The target is a DUF2283 domain-containing protein from a Verrucomicrobiota bacterium, possibly a single domain of the full protein. The binder is a nanobody (VHH) of 124 residues, numbered sequentially along its chain rather than by an antibody convention.

Target sequence: MKITYDPEVDAAYIYLTEQRGEVTTVKANENVFLDYGAADELVGIEILDASQVLGFDRAHPRITIDKALAVCAA

Starting nanobody: QVQLQESGGGLVQAGGSLRLSCAASGRTSSVRTVGWFRQAPGKEREFVAAVLRILGETYYADSVKGRFTISRDNAKNTVFLQMNSLKPEDTAVYYCAGGYSIGYYDDPEKYDYWGKGTQVTVSS

Structure prediction before any mutation:
Amino acid sequence: MKITYDPEVDAAYIYLTEQRGEVTTVKANENVFLDYGAADELVGIEILDASQVLGFDRAHPRITIDKALAVCAA
Amino acid sequence: QVQLQESGGGLVQAGGSLRLSCAASGRTSSVRTVGWFRQAPGKEREFVAAVLRILGETYYADSVKGRFTISRDNAKNTVFLQMNSLKPEDTAVYYCAGGYSIGYYDDPEKYDYWGKGTQVTVSS
């Protein structure tokens, strides 16, 4: 999973897959767009007004993963 | 609400170059895809090029590949179409379109906002 932030437009994108084919976009609300792949899997999420929606300082964007994701270290 | 304004059209000799601009205003963050389309008299509107905000991916119609380049500026409120090696068959009204869908970028029905168009005329 990769998250990118564009400070010029205040938009965050969450990549749920590394690869994508044909995409169908659904507008969930005025600030949230959902991108689905050909098998109806969610491949990405875009969040507009991301600093306000996600609650961070636009000048110093920061994301904290509390109690870190379970990473398979096998 | 998004408004799109094309500029940069005009008359040019074959082999010449033009650079079209598409300036967006209003809630421009909702514009995730910008496309260029063109329509010659008596013909259907055809896809020319598109650029996606995420990853900066670009796409071109086969008829313009290698001659046209679509790009965005750093402010991301303006998209350019650099048209090189122009031919008389490139003569058309060029339209800028924007939308939130990132799929089906060559389908004009997937675009939510359209400019008024700018005329490009290529003389032989």

The site on the target spans strands bearing Y13, Y15, T25, K27, F33, D35, E46 and L48, together with loop residues including V9, R20, V23, E30 and N31. All structures and binding effects described here are computed, and none has been measured in a laboratory. Each round makes substitutions in the parent, the best design up to that point.

Round 1 makes R32->F/E57->D. In CDR1, R32 rests against target F33 and E46 and forms salt bridges with D35 and E46, while E57 in CDR2 pairs with target R20. Should the binder carry both substitutions, its predicted affinity will fall sharply. No reliable binding pose emerges, and the parent stays. Phenylalanine cannot balance the target's carboxylates, and the shorter aspartate may not reach R20, so either could be responsible.

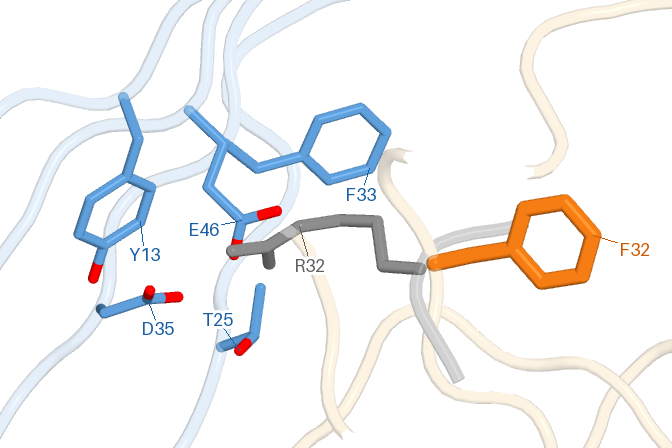
R32->F near target F33, D35 and E46, with the old side chain in gray, the new one in orange and target residues in blue. Dashes in these pictures mark polar contacts in a single prediction; the text follows the consensus of the predictions, so the two can differ.

Round 2 tries S29->Y/R32->H, replacing a small CDR1 residue that touches target L48 and the arginine that pairs with D35 and E46. With these substitutions, modelled binding goes down steeply. The variant cannot be placed with confidence and is dropped. Histidine is shorter than arginine and mostly neutral, so it probably cannot sustain the salt bridges, although tyrosine may also crowd position 29.

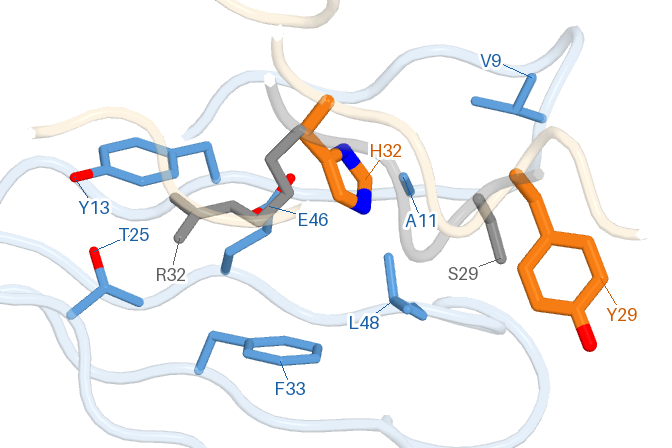
S29->Y/R32->H among target V9, F33, E46 and L48.

Round 3 makes R27->I/S29->I in CDR1. R27 forms salt bridges with target E30 and D49 and hydrogen bonds with N31 and the E30 backbone, and S29 lies against L48. The pair greatly weakens predicted binding. The pose is again uncertain, and the parent is kept. Isoleucine can supply none of the arginine's polar side-chain interactions, a plausible cause that cannot be separated from the added bulk at 29.

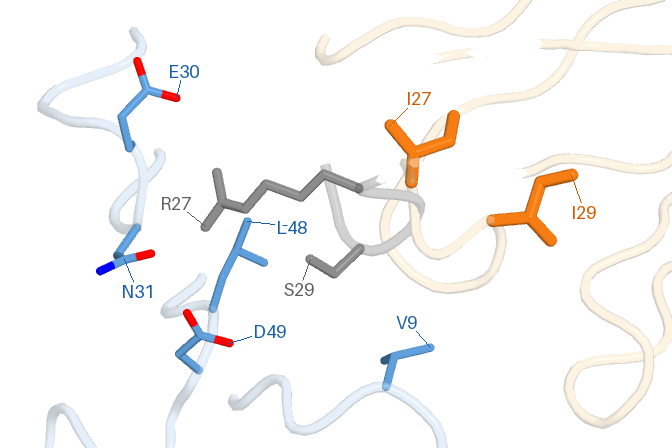
R27->I/S29->I laid onto the parent's pose, near target E30, N31, L48 and D49.

Round 4 introduces S29->N/S30->I, where S29 contacts target L48 and S30 only grazes it. The variant gains predicted affinity and becomes the parent. N29 keeps the L48 contact and hydrogen-bonds to D49, while I30 settles against F33 and L48. Covering this hydrophobic patch probably helps, though the new hydrogen bond may share the credit. In CDR2, I54 takes over the contact with target Y15 from L55, and R53 leaves target V9.

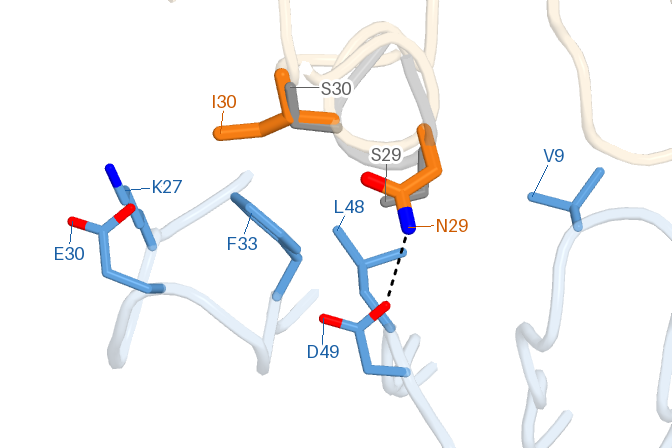
S29->N/S30->I beside target F33, L48 and D49.

Round 5 makes L55->G/Y100->W. L55 in CDR2 now only brushes target Y15, whereas Y100 in CDR3 lies across T25, K27 and F33. In the model, this variant engages the target more strongly than the parent does, and it is carried forward. W100 meets the same residues, perhaps covering them more fully with its larger ring, and G55 gives up little. Binder N29 gains a hydrogen bond to the target V9 backbone and I54 reaches target E46, while Y104 loses its backbone hydrogen bond to target E22.

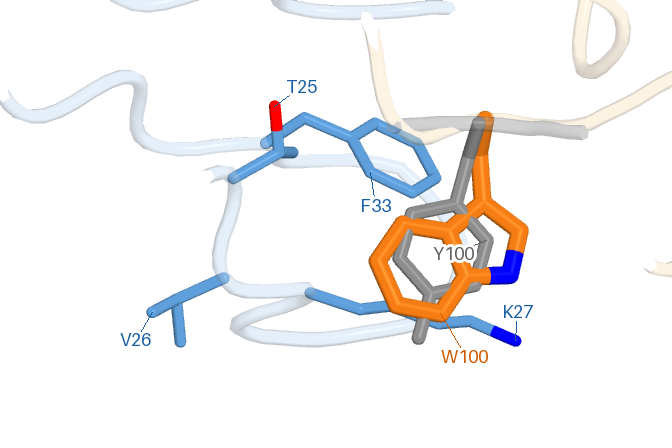
Y100->W against target T25, K27 and F33.

Round 6 alters CDR2 with L52->E/I54->A/G55->D. L52 and G55 make only glancing contact with target R20 and Y15 respectively, but I54 sits against Y13, Y15 and E46 and hydrogen-bonds to R20 through its backbone. Computationally, the variant binds far less favorably than the parent, and it is discarded. None of the new residues holds a steady contact, and binder E57 loses its salt bridge to R20. Alanine is probably too small to engage the tyrosines, and the added negative charge may disturb the loop.

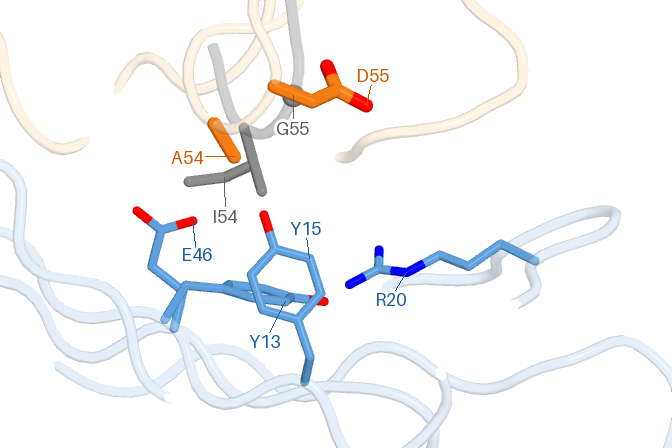
I54->A/G55->D near target Y13, Y15, R20 and E46.

Round 7 makes N29->S/V34->T/I54->V. N29 touches target L48 and hydrogen-bonds to V9 and D49, V34 has no steady partner, and I54 lies on Y13, Y15 and E46. Should the binder carry all three, its affinity is expected to rise, and this variant becomes the parent. S29 now rests on V9, T34 stays clear of the target, and V54 leaves E46 but keeps the tyrosines and the backbone bond to R20. Binder R27 regains its hydrogen bond to target N31. The contacts do not clearly explain the gain, but they show that the hydrogen bonds of N29 are dispensable.

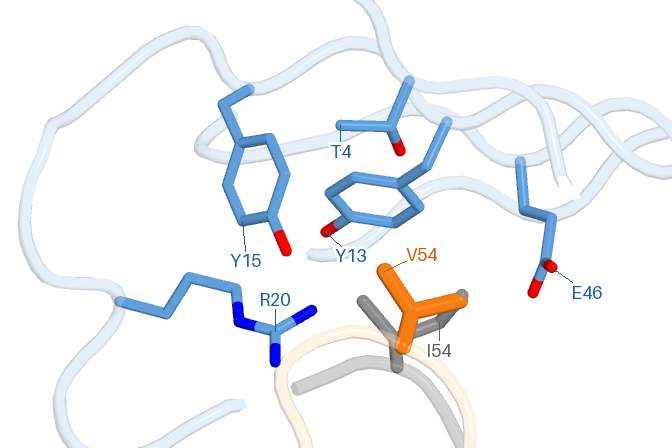
I54->V beside target Y13, Y15, R20 and E46.

Round 8 tries R53->L/G55->D in CDR2. R53 touches target V9 and forms a salt bridge with E46, and G55 skims Y15 and R20. With this pair, predicted binding goes down heavily, so the parent stands. L53 keeps the V9 contact but cannot pair with E46, and D55 forms a salt bridge with R20. The new ion pair evidently does not compensate, perhaps because the lost one holds the loop in place: binder V54 also slips off Y15.

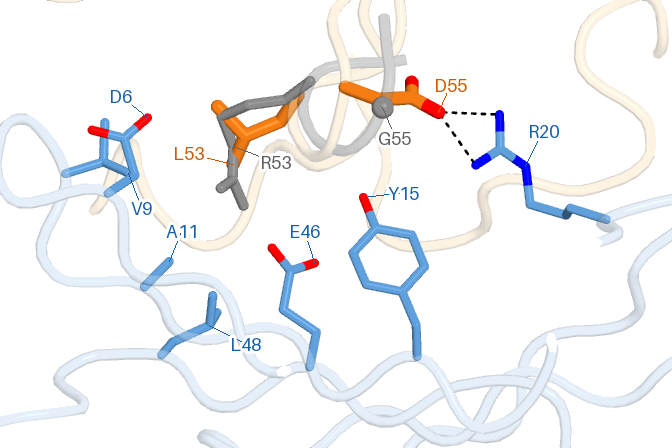
R53->L/G55->D among target V9, Y15, R20 and E46.

Round 9 makes T28->S/W100->F. T28 in CDR1 grazes target V9, and W100 covers T25, K27 and F33. The substitutions weaken predicted binding and are not kept. S28 has no steady contact, F100 meets the same residues as the tryptophan, and binder V54 and I102 lose their contacts with target R20. A smaller ring may cover the surface less well, although the change at 28 could also contribute.

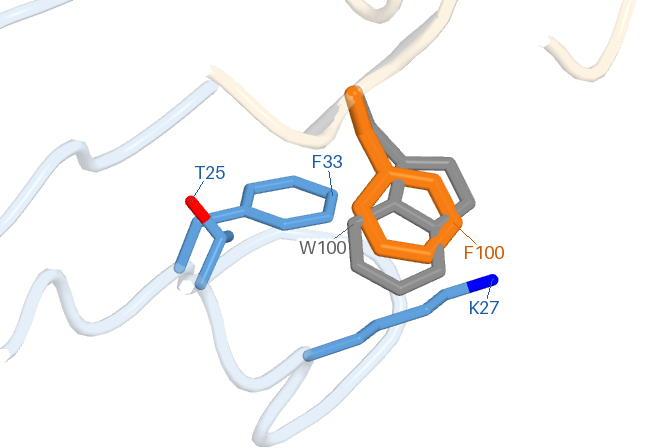
W100->F against target T25, K27 and F33.

Round 10 introduces E57->S/I102->L. E57 pairs with target R20, while I102 in CDR3 lies against R20, V23 and D35 and makes a backbone hydrogen bond to T25. The variant loses predicted affinity and is set aside. S57 has no steady partner, L102 keeps everything except R20, and binder V54 loses its bond to R20 as well. Releasing this arginine probably outweighs a new backbone hydrogen bond between binder G103 and target V23.

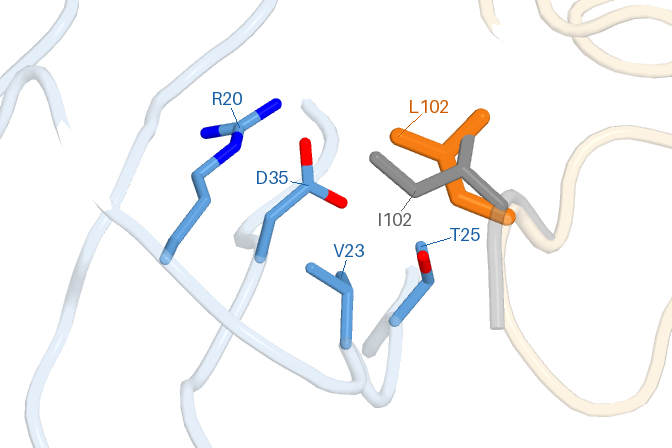
I102->L near target R20, V23, T25 and D35.

Round 11 makes V54->L/W100->P, changing the residue on target Y13 and Y15 and the ring over T25, K27 and F33. The modelled variant engages the target less strongly than the parent, which is retained. L54 keeps the tyrosines but loses the backbone bond to R20, and P100 reaches only F33. Reduced coverage at 100 and a poorer fit at 54 are both plausible causes.

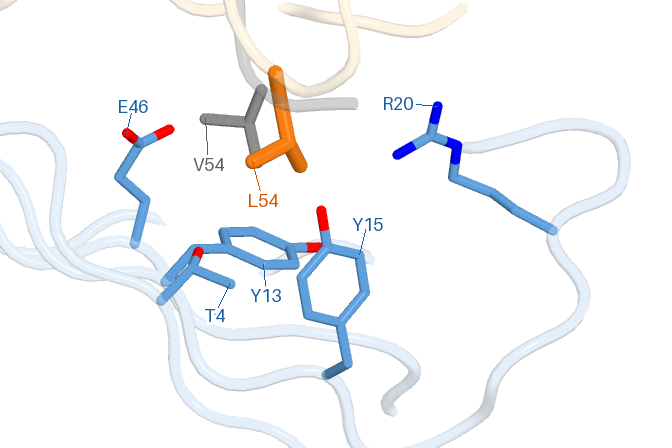
V54->L beside target Y13, Y15 and R20.

Round 12 tries R27->E/I30->E in CDR1. Binder R27 engages target E30 and N31, and binder I30 covers F33 and L48. Computationally, the variant binds much less favorably, yields no dependable pose and is dropped. The likely reasons are that one glutamate faces the like charge of target E30, while the other places a charge on a hydrophobic patch.

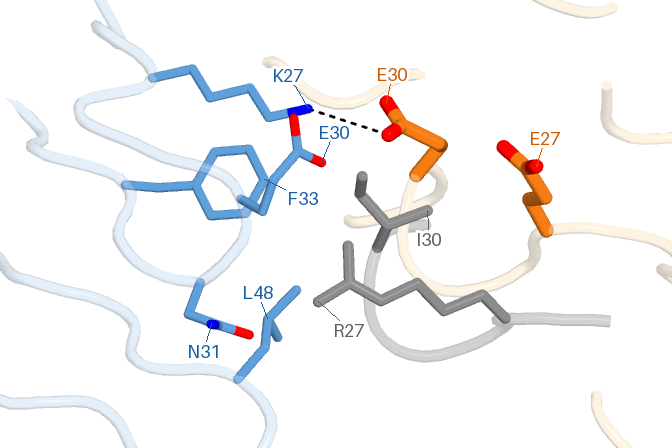
R27->E/I30->E near target E30, N31, F33 and L48.

Round 13 makes R27->H/R32->Y/L52->I. R27 pairs with target E30, R32 pairs with D35 and E46, and L52 brushes R20. Should the binder carry these substitutions, its predicted affinity will fall far below the parent's, so they are not adopted. No arrangement of the complex is trustworthy. Removing both CDR1 arginines probably leaves the acidic side of the site without counter-charges, though I52 is not tested alone.

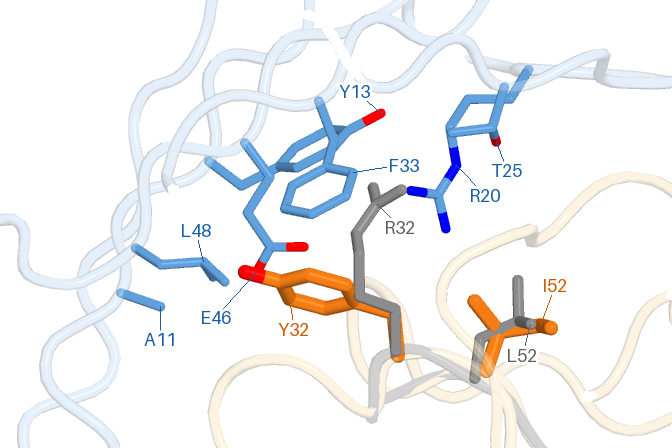
R32->Y/L52->I laid onto the parent's pose, near target R20, F33 and E46.

Round 14 introduces V54->F/W100->Y/S101->N. V54 contacts target Y13, Y15 and R20, W100 covers T25, K27 and F33, and S101 grazes T25. With these changes, computed binding goes down sharply, and the parent stays. Y100 and N101 keep their predecessors' contacts, but F54 lies on Y13 and E46, giving up Y15 and the bond to R20. Since earlier parents accommodate Y100, an oversized ring at 54 is the leading suspect.

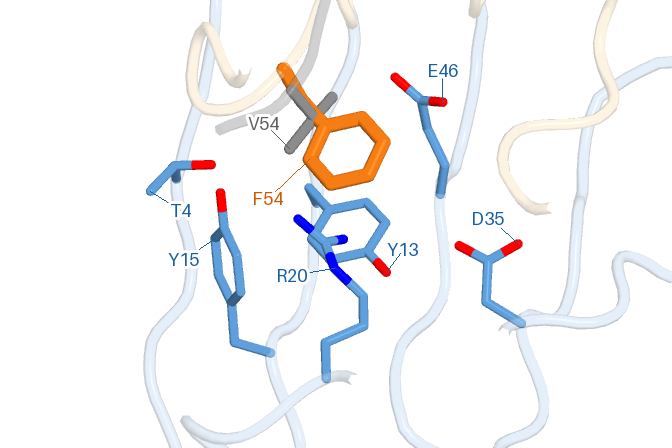
V54->F among target Y13, Y15, R20 and E46.

Round 15 makes R53->N/G55->E, replacing the arginine that meets target V9 and E46 and the glycine beside Y15 and R20. The pair greatly weakens predicted binding, leaves the pose unresolved and is discarded. As in round 8, a positive charge near E46 is removed while an acid enters at 55, so the two effects remain entangled.

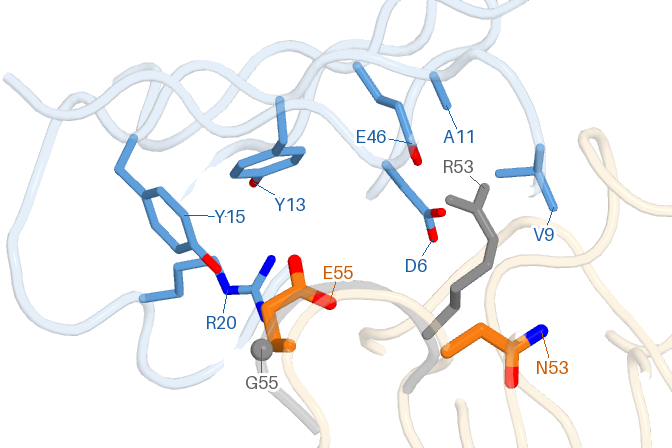
R53->N/G55->E laid onto the parent's pose, near target V9, Y15, R20 and E46.

Round 16 tries L52->I/S101->Y/G103->A. All three old residues make only light contact, L52 with target R20, S101 with T25, and G103 with V23 and T25. The variant loses much of its predicted affinity, and the parent is kept. No convincing pose is found, and such light contacts do not explain why. Larger residues flanking I102 may distort CDR3 where it runs along the target strand.

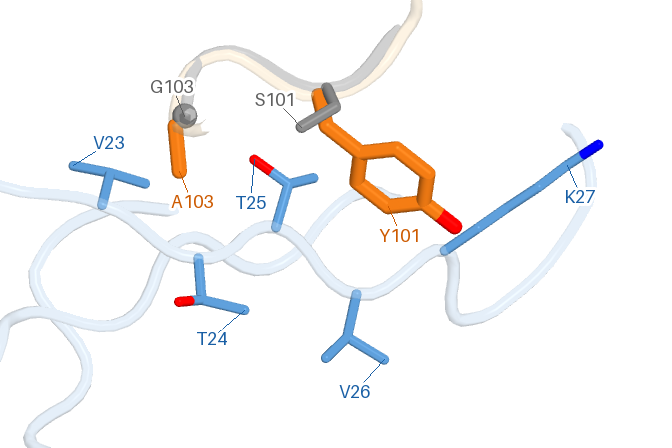
S101->Y/G103->A laid onto the parent's pose, along target V23, T24 and T25.

The best design overall comes from round 7 and carries S30->I/V34->T/I54->V/L55->G/Y100->W, with position 29 back to serine. Its interface is modelled with confidence, and it is predicted to bind far better than the starting nanobody.

Final nanobody: QVQLQESGGGLVQAGGSLRLSCAASGRTSIVRTTGWFRQAPGKEREFVAAVLRVGGETYYADSVKGRFTISRDNAKNTVFLQMNSLKPEDTAVYYCAGGWSIGYYDDPEKYDYWGKGTQVTVSS

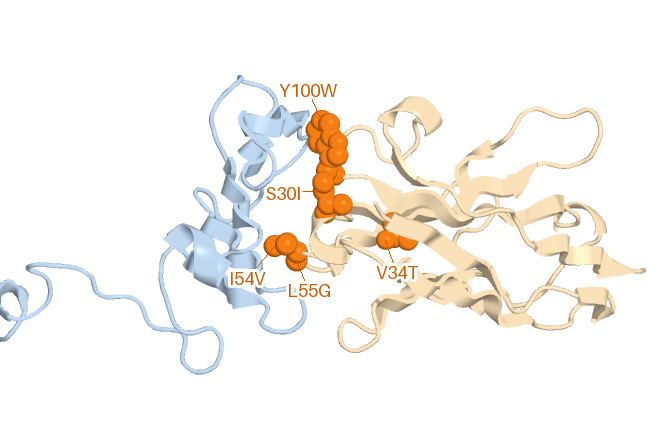
The final complex, with the target in pale blue, the binder in pale orange and the side chains that differ from the start as orange spheres.

Because substitutions always come in groups, preferences at single positions remain inferences. The predictions favor a binder that answers the target's charges, with R27 at target E30, R32 at D35 and E46, R53 at E46, and E57 at R20. Between these, they favor fitted hydrophobic side chains: isoleucine at 30 on target F33 and L48, valine at 54 on Y13 and Y15, tryptophan at 100 over T25, K27 and F33, and isoleucine at 102 beside R20 and V23, its backbone bonded to T25. Small residues appear to suit binder positions 29, 55, 101 and 103. The changes to avoid are replacing the interface arginines, placing acids at 30 or 55, and making position 54 either very small or bulky.